# A minibinder for a Pseudomonadota surface antigen domain-containing protein

The surface covered by this 90-residue helical binder ran across short helices and adjoining strands of its target, a surface antigen domain-containing protein from Pseudomonadota. It mixed aromatic and aliphatic side chains with scattered charges. All structures and binding outcomes here were computed, and none was checked by experiment.

Target sequence: MRAVEFATIAAIVMVSIAPSAYSQALGFMDYSPIAYYTTEDNRIADEAGLDALDNYADMTVRKWSNPATGASGTITPLETYSNEAGHTCRKARAIDRTTSPPLQGQFTFHLCKDPEKGWQFVKKK

Starting binder: SKLVKFLQKMVDKMIQNMPNFQTQRFLMSFEDYAEDLSIEELEKELEDLIEEYEENKDDPEKRKTILIMIAIVLVTIMTKLGLADEDDDQ

Here is the predicted structure of the unmutated complex.
């Protein structure tokens, strides 16, 4: 029964089609500045994020911007700790901004530095 | 359940394989957002995501992101129904 229940949920996803003219706004996607970032915005932000994680002290703000698009933001490491494997981990906060449309968002997240893969997002609940 | 735990691991892997940190962070932020929604709200998000998926047939990168968001919503619903707790060490 449970496998059939899960298969039913997955099949509903594959079959359900809503009319495009009755598109309700996805609240998260419509109000998240990240959804409007270009590839170059993402490249600039990623460079800033890696720089912040590797080189910035906790509570020190790393800013970034793309004048061509008006996108901007900050990355701020907030806390540094070690996981059970001994890897360095950081709690960080991002502020993200766009000008067209004019949006701002704030998110907090955690990353740990894997010896082979570099910084990887992790869940800390 | 073991299925929910497996699906959550799959979602985590799909997020980590996205091409940049902004997309990964966007998807993780969506996970946090979805956790705070009721099952009724999650079902509405699911309907909206399916519509968005169908509206973006010509954008494979966006469709990939939307599919992961759909997977997040489904796993979140299953978790809230208590399906994950049967097999978890909680």
């Amino acid at each position: 029964m449970r496998a059939v229940e899960f298969a039913t949920i997955a099949a509903i996803v594959m079959v359900s089609i809503a009319p495009s003219a009755y598109s309700q706004a996805l609240g998260f996607m419509d109000y998240s500045p990240i959804a409007y970032y270009t590839t170059e915005d993402n490249r600039i932000a990623d460079e800033a994020g890696l720089d912040a994680l590797d080189n910035y002290a906790d509570m020190t703000v790393r800013k970034w911007s793309n004048p061509a698009t008006g996108a901007s933001g900050t990355i701020t490491p907030l806390e540094t700790y070690s996981n059970e494997a001994g890897h360095t981990c950081r709690k960080a906060r991002a502020i993200d901004r766009t000008t067209s449309p004019p949006l701002q968002g704030q998110f907090t997240f955690h990353l740990c530095k894997d010896p082979e893969k570099g910084w990887q997002f992790v869940k800390k609940k | 359940s073991k299925l929910v735990k497996f699906l959550q691991k799959m979602v985590d892997k799909m997020i980590q394989n996205m091409p940049n940190f902004q997309t990964q962070r966007f998807l993780m932020s969506f996970e946090d957002y979805a956790e705070d929604l009721s099952i009724e709200e999650l079902e509405k998000e699911l309907e909206d995501l399916i519509e968005e998926y169908e509206e973006n047939k010509d954008d494979p990168e966006k469709r990939k992101t939307i599919l992961i968001m759909i997977a997040i919503v489904l796993v979140t619903i299953m978790t809230k129904l208590g399906l994950a707790d049967e097999d978890d060490d909680q």

Each design was built on the best design so far and compared with it. Substitutions were carried forward only where stated. Residues belong to the binder unless identified as the target's.

## Design 1: p.Glu31Tyr + p.Leu49Ile + p.Leu74Ala

With p.Glu31Tyr + p.Leu49Ile + p.Leu74Ala, recognition of the target was predicted to deteriorate. Glu31 in helix 2 had formed a salt bridge with target Lys123, Leu74 in helix 4 had rested against target Val13, and Leu49 had lacked a regular partner. The new binder could not be placed reliably, so the lost charge and smaller hydrophobic side chain were only possible causes.

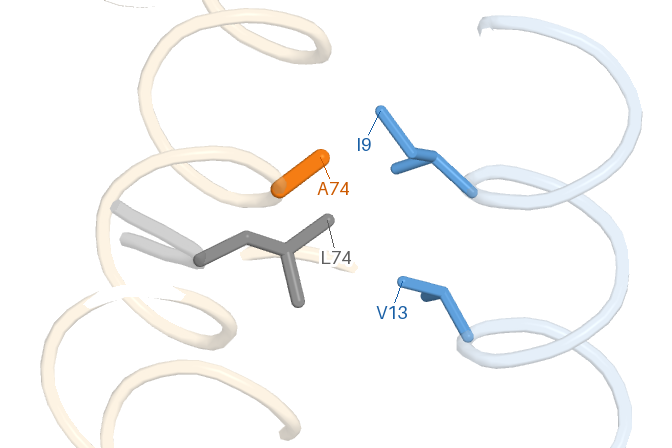
Close-up of p.Leu74Ala by target Ile9 and Val13, with the old side chain gray, the new one orange and target residues blue. Each close-up shows one of several predicted models, with close polar atoms joined by dashes; the text follows the consensus of the predictions, so the two can differ.

## Design 2: p.Leu3Phe + p.Gln24His + p.Asp48Glu

For p.Leu3Phe + p.Gln24His + p.Asp48Glu, the prediction was little change in binding. Position 3 stayed out of the interface, and His24 lay against target Phe121 as glutamine had. In helix 3, the longer Glu48 exchanged target Gln24 and Leu26 for Ala25, while Glu52 left target Leu26 and approached the similarly charged target Asp30.

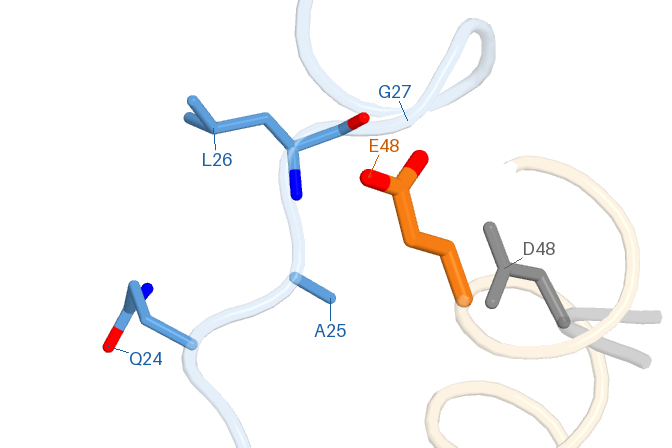
Close-up of p.Asp48Glu with target Gln24, Ala25, Leu26 and Gly27.

## Design 3: p.Phe21Ile + p.Glu51His + p.Met78Tyr

Relative to the best design so far, p.Phe21Ile + p.Glu51His + p.Met78Tyr was predicted to bind worse. Ile21, at the start of helix 2, kept the backbone hydrogen bond to target Asp46 and contact with target Leu50 and Phe121, but no longer reached target Trp119. His51 and Tyr78 newly touched target Tyr22 and Ile12, respectively. These gains apparently did not offset the losses, which included Asp12's salt bridge to target Lys123.

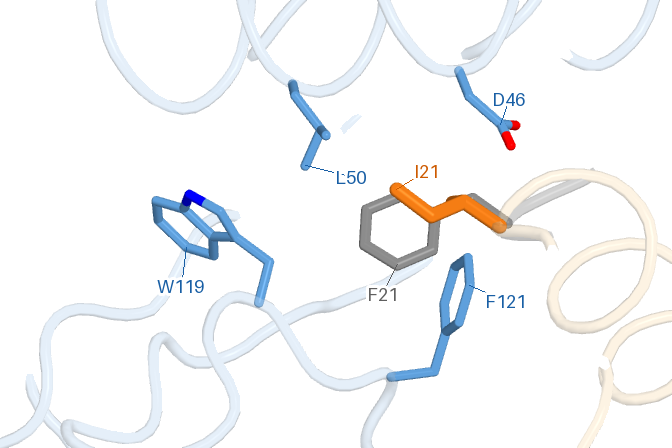
Close-up of p.Phe21Ile with target Asp46, Leu50, Trp119 and Phe121.

## Design 4: p.Glu35Val + p.Glu51Ala

Carrying p.Glu35Val + p.Glu51Ala, the binder was expected to attach about as firmly as before. Neither position, in helices 2 and 3, engaged the target consistently before or after, which probably explained why both charges could be spared.

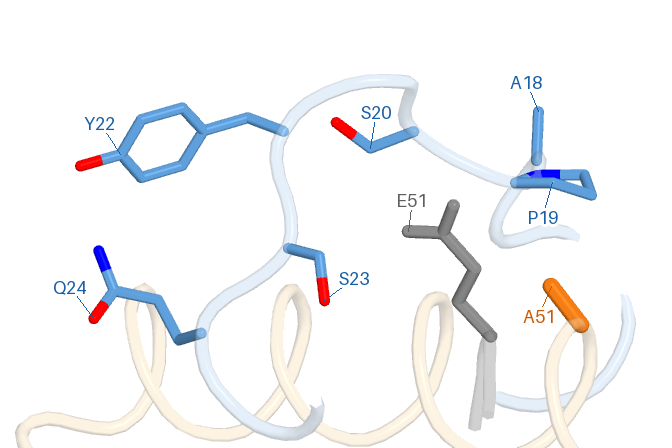
Close-up of p.Glu51Ala with target Ala18, Pro19, Ser20, Tyr22, Ser23 and Gln24.

## Design 5: p.Leu3Arg + p.Phe21His + p.Phe30Gln

Once p.Leu3Arg + p.Phe21His + p.Phe30Gln was introduced, predicted recognition declined, and no dependable binding arrangement emerged. Leu3 had been outside the interface, but Phe21 had nestled among target Leu50, Trp119 and Phe121, and Phe30 had met target Phe28. More polar side chains plausibly suited these hydrophobic sites poorly.

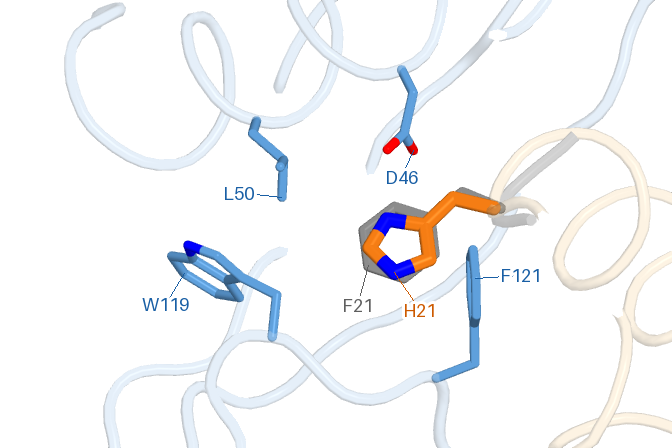
Close-up of p.Phe21His with target Asp46, Leu50, Trp119 and Phe121.

## Design 6: p.Phe21Met + p.Met28Trp + p.Phe30Met

The computed verdict on p.Phe21Met + p.Met28Trp + p.Phe30Met was essentially unchanged binding. The binder resettled, with Met21 retaining target Leu50 and Phe121 but losing Trp119. Met30 still met target Phe28, and Trp28 extended from target Phe121 to Lys123. Compared with design 5, this suggested that nonpolar character mattered more than an aromatic ring at positions 21 and 30.

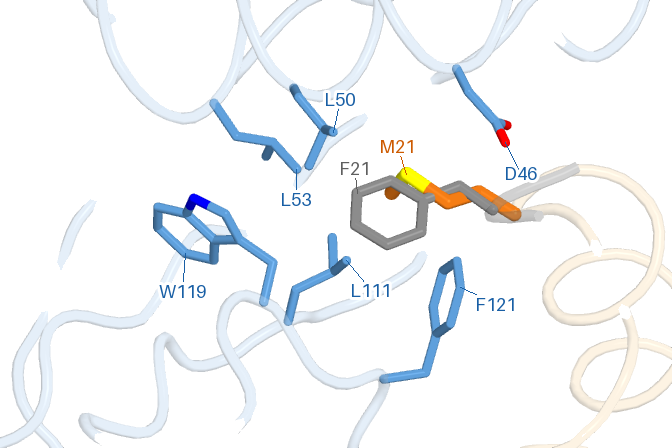
Close-up of p.Phe21Met with target Asp46, Leu50, Leu53, Leu111, Trp119 and Phe121.

## Design 7: p.Phe26Tyr + p.Glu31Ile + p.Glu54Ser

Against the best design so far, p.Phe26Tyr + p.Glu31Ile + p.Glu54Ser was predicted to bind worse. Tyr26 preserved phenylalanine's contacts with target Phe28, Met29 and Ser32 and added Ile34, while position 54 remained uninvolved. Ile31 could not pair with target Lys123, and Asp12 also lost that partner as the binder moved. Those broken salt bridges were a plausible cost.

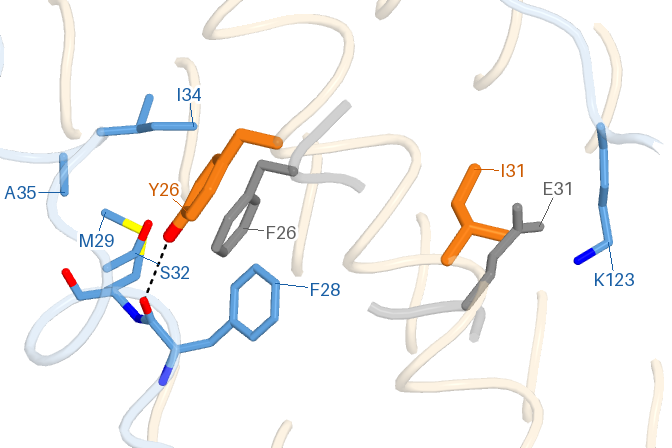
Close-up of p.Phe26Tyr + p.Glu31Ile with target Phe28, Met29, Ser32, Ile34, Ala35 and Lys123.

## Design 8: p.Asp48Lys + p.Lys62Gly

Bearing p.Asp48Lys + p.Lys62Gly, the binder was modelled to hold on with much the same strength. Lys48 traded aspartate's contacts with target Gln24 and Leu26 for a salt bridge to target Asp30, and Gly62 gave up a glancing contact with target Met29. The new charge pair brought no evident net gain.

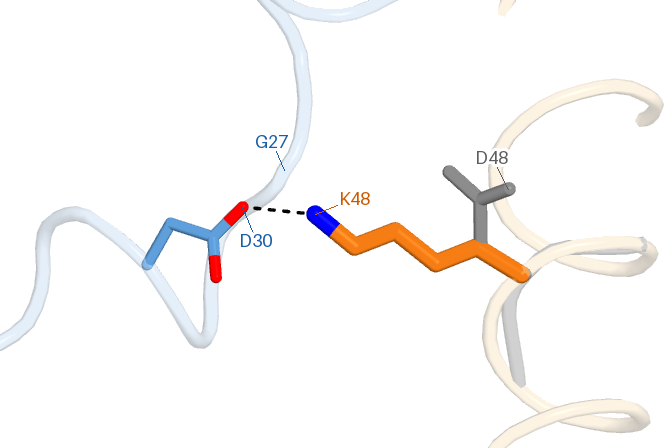
Close-up of p.Asp48Lys with target Gly27 and Asp30, the old binder superimposed on the new pose.

## Design 9: p.Gln22Lys + p.Leu83Trp

After p.Gln22Lys + p.Leu83Trp, recognition was expected to suffer, and the binder's placement became uncertain. Gln22 in helix 2 had fitted against target Asn42 and Ala45, whereas Leu83 in helix 4 had made no lasting contact. A longer, charged side chain may have fitted the first site badly, though the tryptophan could also have contributed.

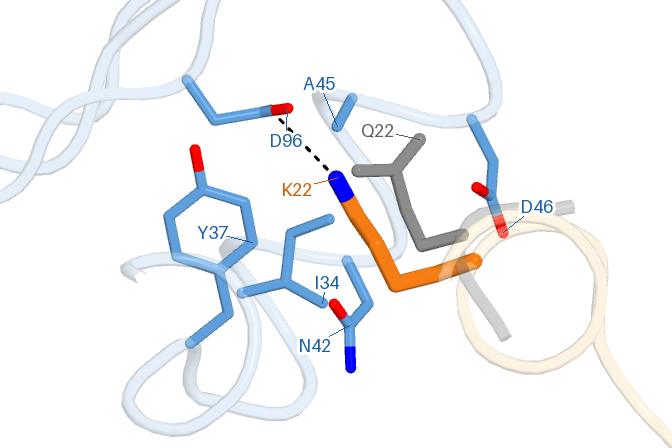
Close-up of p.Gln22Lys with target Ile34, Tyr37, Asn42, Ala45, Asp46 and Asp96.

## Design 10: p.Asp12Lys + p.Phe21Asn + p.Gln22Trp

For p.Asp12Lys + p.Phe21Asn + p.Gln22Trp, the prediction was much weaker binding, with no trustworthy model of the complex. Asp12 in helix 1 had paired with target Lys123, which lysine would tend to repel. Asn21 replaced a ring suited to hydrophobic neighbours, and Trp22 added bulk where glutamine had met target Asn42 and Ala45. Any of these could have hurt.

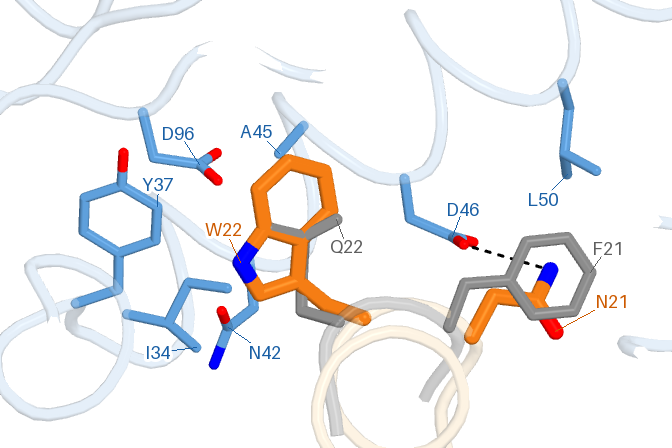
Close-up of p.Gln22Trp + p.Phe21Asn with target Ile34, Tyr37, Asn42, Ala45, Asp46, Leu50 and Asp96.

## Design 11: p.Arg25Met + p.Met28Val + p.Glu51Lys

Compared with the best design so far, p.Arg25Met + p.Met28Val + p.Glu51Lys was computed to bind about equally well. Met25 lost arginine's salt bridge to target Asp96 but kept target Ala94, Phe109 and Phe121 and added Phe107, perhaps in compensation. Val28 still touched target Phe121, and position 51 stayed free. As the binder adjusted, Glu35 replaced Asp12 in pairing with target Lys123.

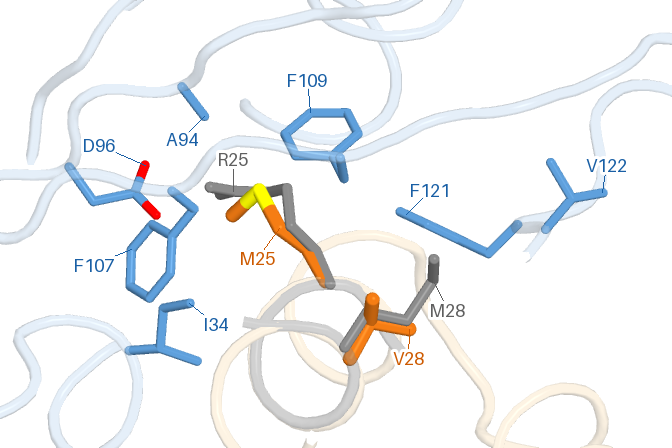
Close-up of p.Arg25Met + p.Met28Val with target Ile34, Ala94, Asp96, Phe107, Phe109, Phe121 and Val122.

## Design 12: p.Gln22Lys + p.Leu46Tyr

Carrying p.Gln22Lys + p.Leu46Tyr, the binder was expected to attach less firmly, and its position could not be established. Gln22 had adjoined target Asn42 and Ala45, and Leu46 in helix 3 had touched target Val13. The resemblance to design 9 cast suspicion on Lys22, although it was never tested alone.

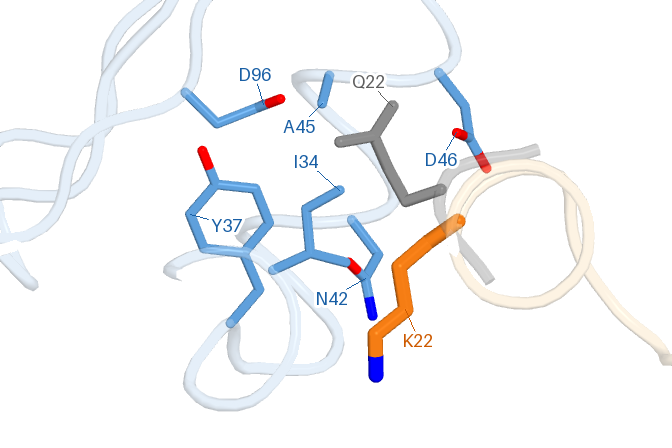
Close-up of p.Gln22Lys with target Ile34, Tyr37, Asn42, Ala45, Asp46 and Asp96.

## Design 13: p.Arg25Lys + p.Ser29Ala

With p.Arg25Lys + p.Ser29Ala, recognition was predicted to improve greatly, and both substitutions were carried forward. Lys25 preserved the salt bridge to target Asp96 and contact with target Ala94 and Phe109, while exchanging target Phe121 for Phe107. Ala29 faced target Phe107, as serine had.

Lysine's slimmer tip may have fitted better among the rings. Alanine favors helices and spares a hydroxyl from sitting against a nonpolar surface. The contribution of each could not be separated.

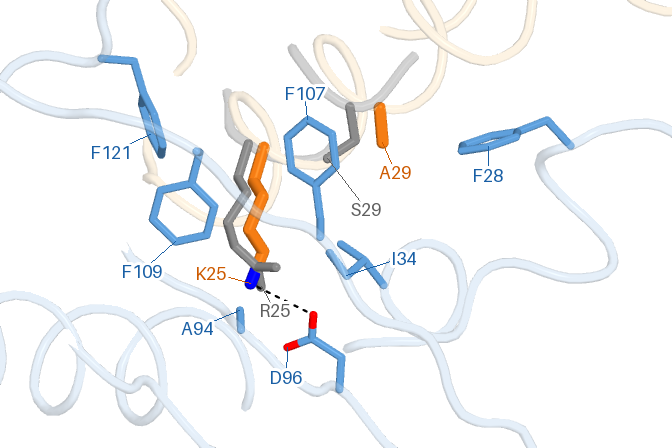
Close-up of p.Arg25Lys + p.Ser29Ala with target Phe28, Ile34, Ala94, Asp96, Phe107, Phe109 and Phe121.

## Design 14: p.Phe21Met + p.Lys25Met + p.Met28Val

The computed verdict on p.Phe21Met + p.Lys25Met + p.Met28Val was a large drop in binding. Met25 gained target Phe121 but forfeited the salt bridge to target Asp96. Met21 lost target Trp119, Val28 lost target Phe107, and Gln22's hydrogen bond to target Asp46 broke as the binder moved. Methionine had been tolerated in place of Arg25 in design 11, so the cost may have reflected lysine's particular fit as well as its charge.

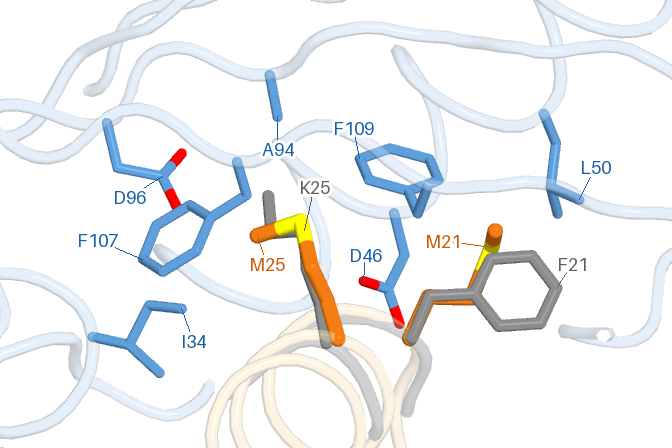
Close-up of p.Lys25Met + p.Phe21Met with target Ile34, Asp46, Leu50, Ala94, Asp96, Phe107 and Phe109.

## Design 15: p.Phe21Trp + p.Lys25Gly

Relative to the best design so far, p.Phe21Trp + p.Lys25Gly was predicted to bind far worse. Gly25 only grazed target Phe107 and Phe121, leaving no side chain for target Asp96. In the altered complex, Trp21 left target Leu50 and Trp119 for Gly49, Ile75 and Phe109. Neither its added hydrogen bond to the backbone of target Asp46 nor Gln22's new bond to target Asp96 appeared to compensate.

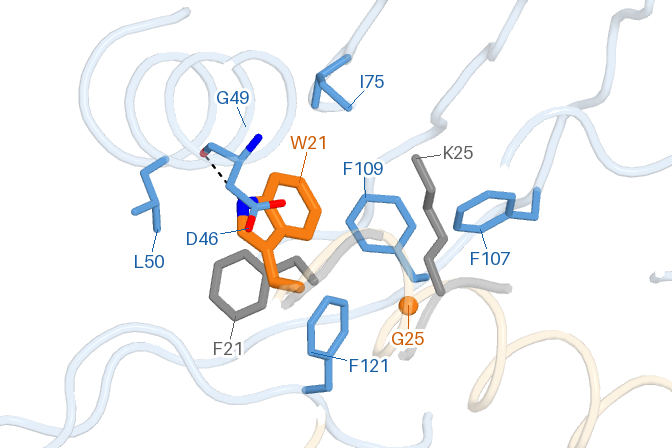
Close-up of p.Phe21Trp + p.Lys25Gly with target Asp46, Gly49, Leu50, Ile75, Phe107, Phe109 and Phe121.

## Design 16: p.Asn20Ser + p.Phe21Met + p.Met28Val

Bearing p.Asn20Ser + p.Phe21Met + p.Met28Val, the binder was modelled to attach more firmly, and all three were kept. Ser20, in the loop before helix 2, stayed against target Asn42 and added a hydrogen bond to target Asp46. Met21 retained target Asp46 and Leu50 but released Trp119 and Phe121, while Val28 maintained target Phe107 and Phe121.

The binder repositioned, bringing Lys25 against target Ile34 and Phe121. Design 14 had shared Met21 and Val28, so the contrast pointed to Lys25, Ser20 or both.

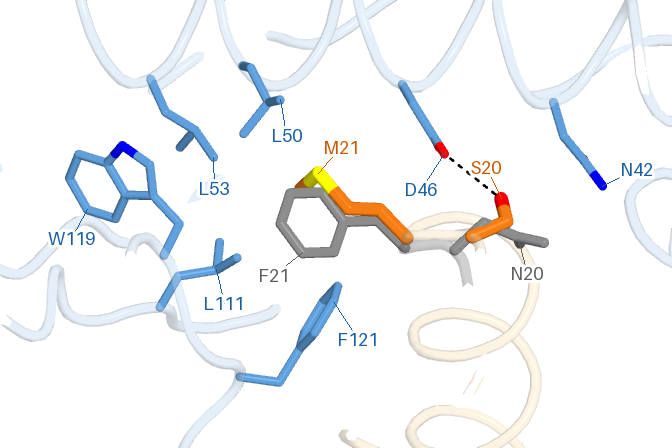
Close-up of p.Phe21Met + p.Asn20Ser with target Asn42, Asp46, Leu50, Leu53, Leu111, Trp119 and Phe121.

## Design 17: p.Phe6Lys + p.Glu51His + p.Glu52Lys

Once p.Phe6Lys + p.Glu51His + p.Glu52Lys was introduced, predicted recognition improved, and these too were kept. Positions 6 and 51 had no regular target partners before or after. Glu52 had merely brushed target Met29, whereas Lys52 lay against it and formed a salt bridge with target Asp30, making this the likeliest contributor. With the accompanying movement, Glu45 hydrogen-bonded to the backbone of target Phe28 and Lys62 settled against target Met29, although Asp48 came near the negative target Asp30.

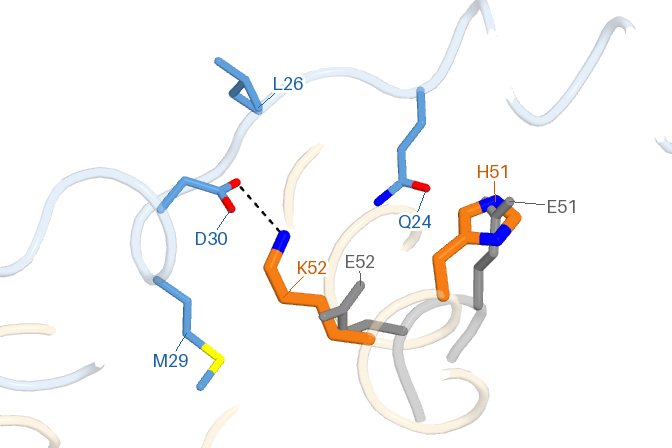
Close-up of p.Glu52Lys + p.Glu51His with target Gln24, Leu26, Met29 and Asp30.

## Design 18: p.Asp12Ala + p.Thr23Ile + p.Lys52Ile

For p.Asp12Ala + p.Thr23Ile + p.Lys52Ile, the prediction was reduced binding. Asp12 had only skimmed target Lys123, and position 23 remained marginal to target Asn42. Ile52 touched target Leu26 instead of Met29 and could not pair with target Asp30. Glu45's hydrogen bond also vanished as the binder moved. The result supported a role for Lys52 without isolating it.

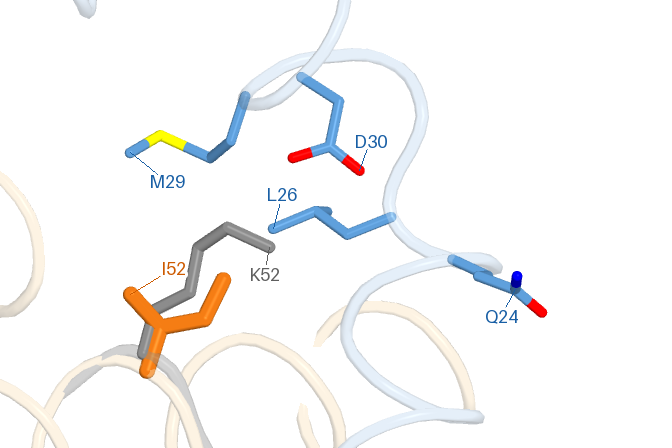
Close-up of p.Lys52Ile with target Gln24, Leu26, Met29 and Asp30.

## Design 19: p.Ser20Pro + p.Ile66Leu

Against the best design so far, p.Ser20Pro + p.Ile66Leu was expected to bind worse. Leu66 in helix 4 met target Met29 as isoleucine had. Pro20 stayed beside target Asn42 but, lacking a hydrogen bond donor, lost the bond to target Asp46. Gln22 lost one there too, so disruption around this aspartate seemed the likelier cause.

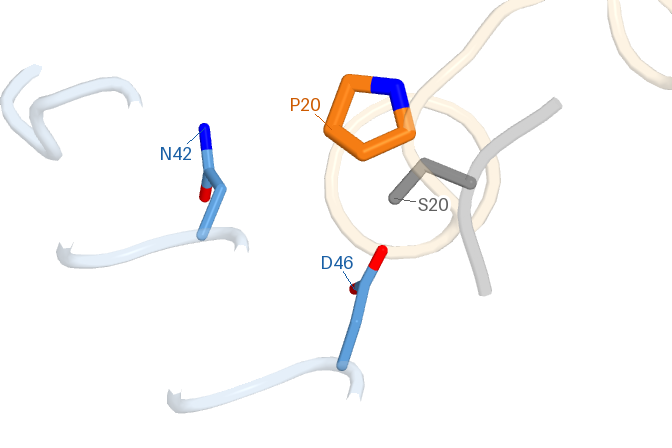
Close-up of p.Ser20Pro with target Asn42 and Asp46.

## The best design overall

Design 17 finished best, with a confidently modelled interface and far better predicted binding than the starting binder. It carried p.Phe6Lys + p.Asn20Ser + p.Phe21Met + p.Arg25Lys + p.Met28Val + p.Ser29Ala + p.Glu51His + p.Glu52Lys.

Final sequence: SKLVKKLQKMVDKMIQNMPSMQTQKFLVAFEDYAEDLSIEELEKELEDLIHKYEENKDDPEKRKTILIMIAIVLVTIMTKLGLADEDDDQ

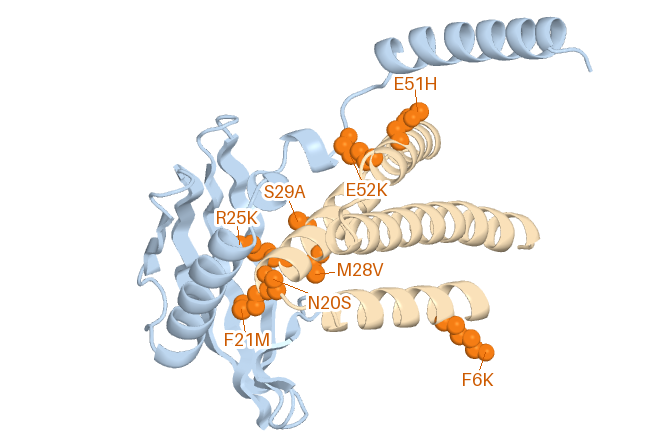
The whole final complex, with the target pale blue, the binder pale orange and side chains differing from the start as orange spheres.

## What the predictions favored against this target

Helix 2 carried most of the interface. The predictions favored lysine at position 25, lying along target Phe107, Phe109 and Phe121 and pairing with target Asp96, together with a small nonpolar Ala29. Phe26, Phe30 and Tyr33 covered target Phe28, and Val28 sufficed against target Phe107 and Phe121.

Near target Asp46, they favored hydrogen bonding from Ser20 and Gln22, with methionine or phenylalanine at position 21 against target Leu50. At the edges, they favored complementary charges: Glu31 for target Lys123 and Lys52 for target Asp30.

Changes to avoid, on the same computed evidence, were proline at 20, polar residues, isoleucine or tryptophan at 21, lysine or tryptophan at 22, methionine or glycine in place of Lys25, and loss of the charge at 31 or 52. Every design combined substitutions, so each of these preferences remained an inference.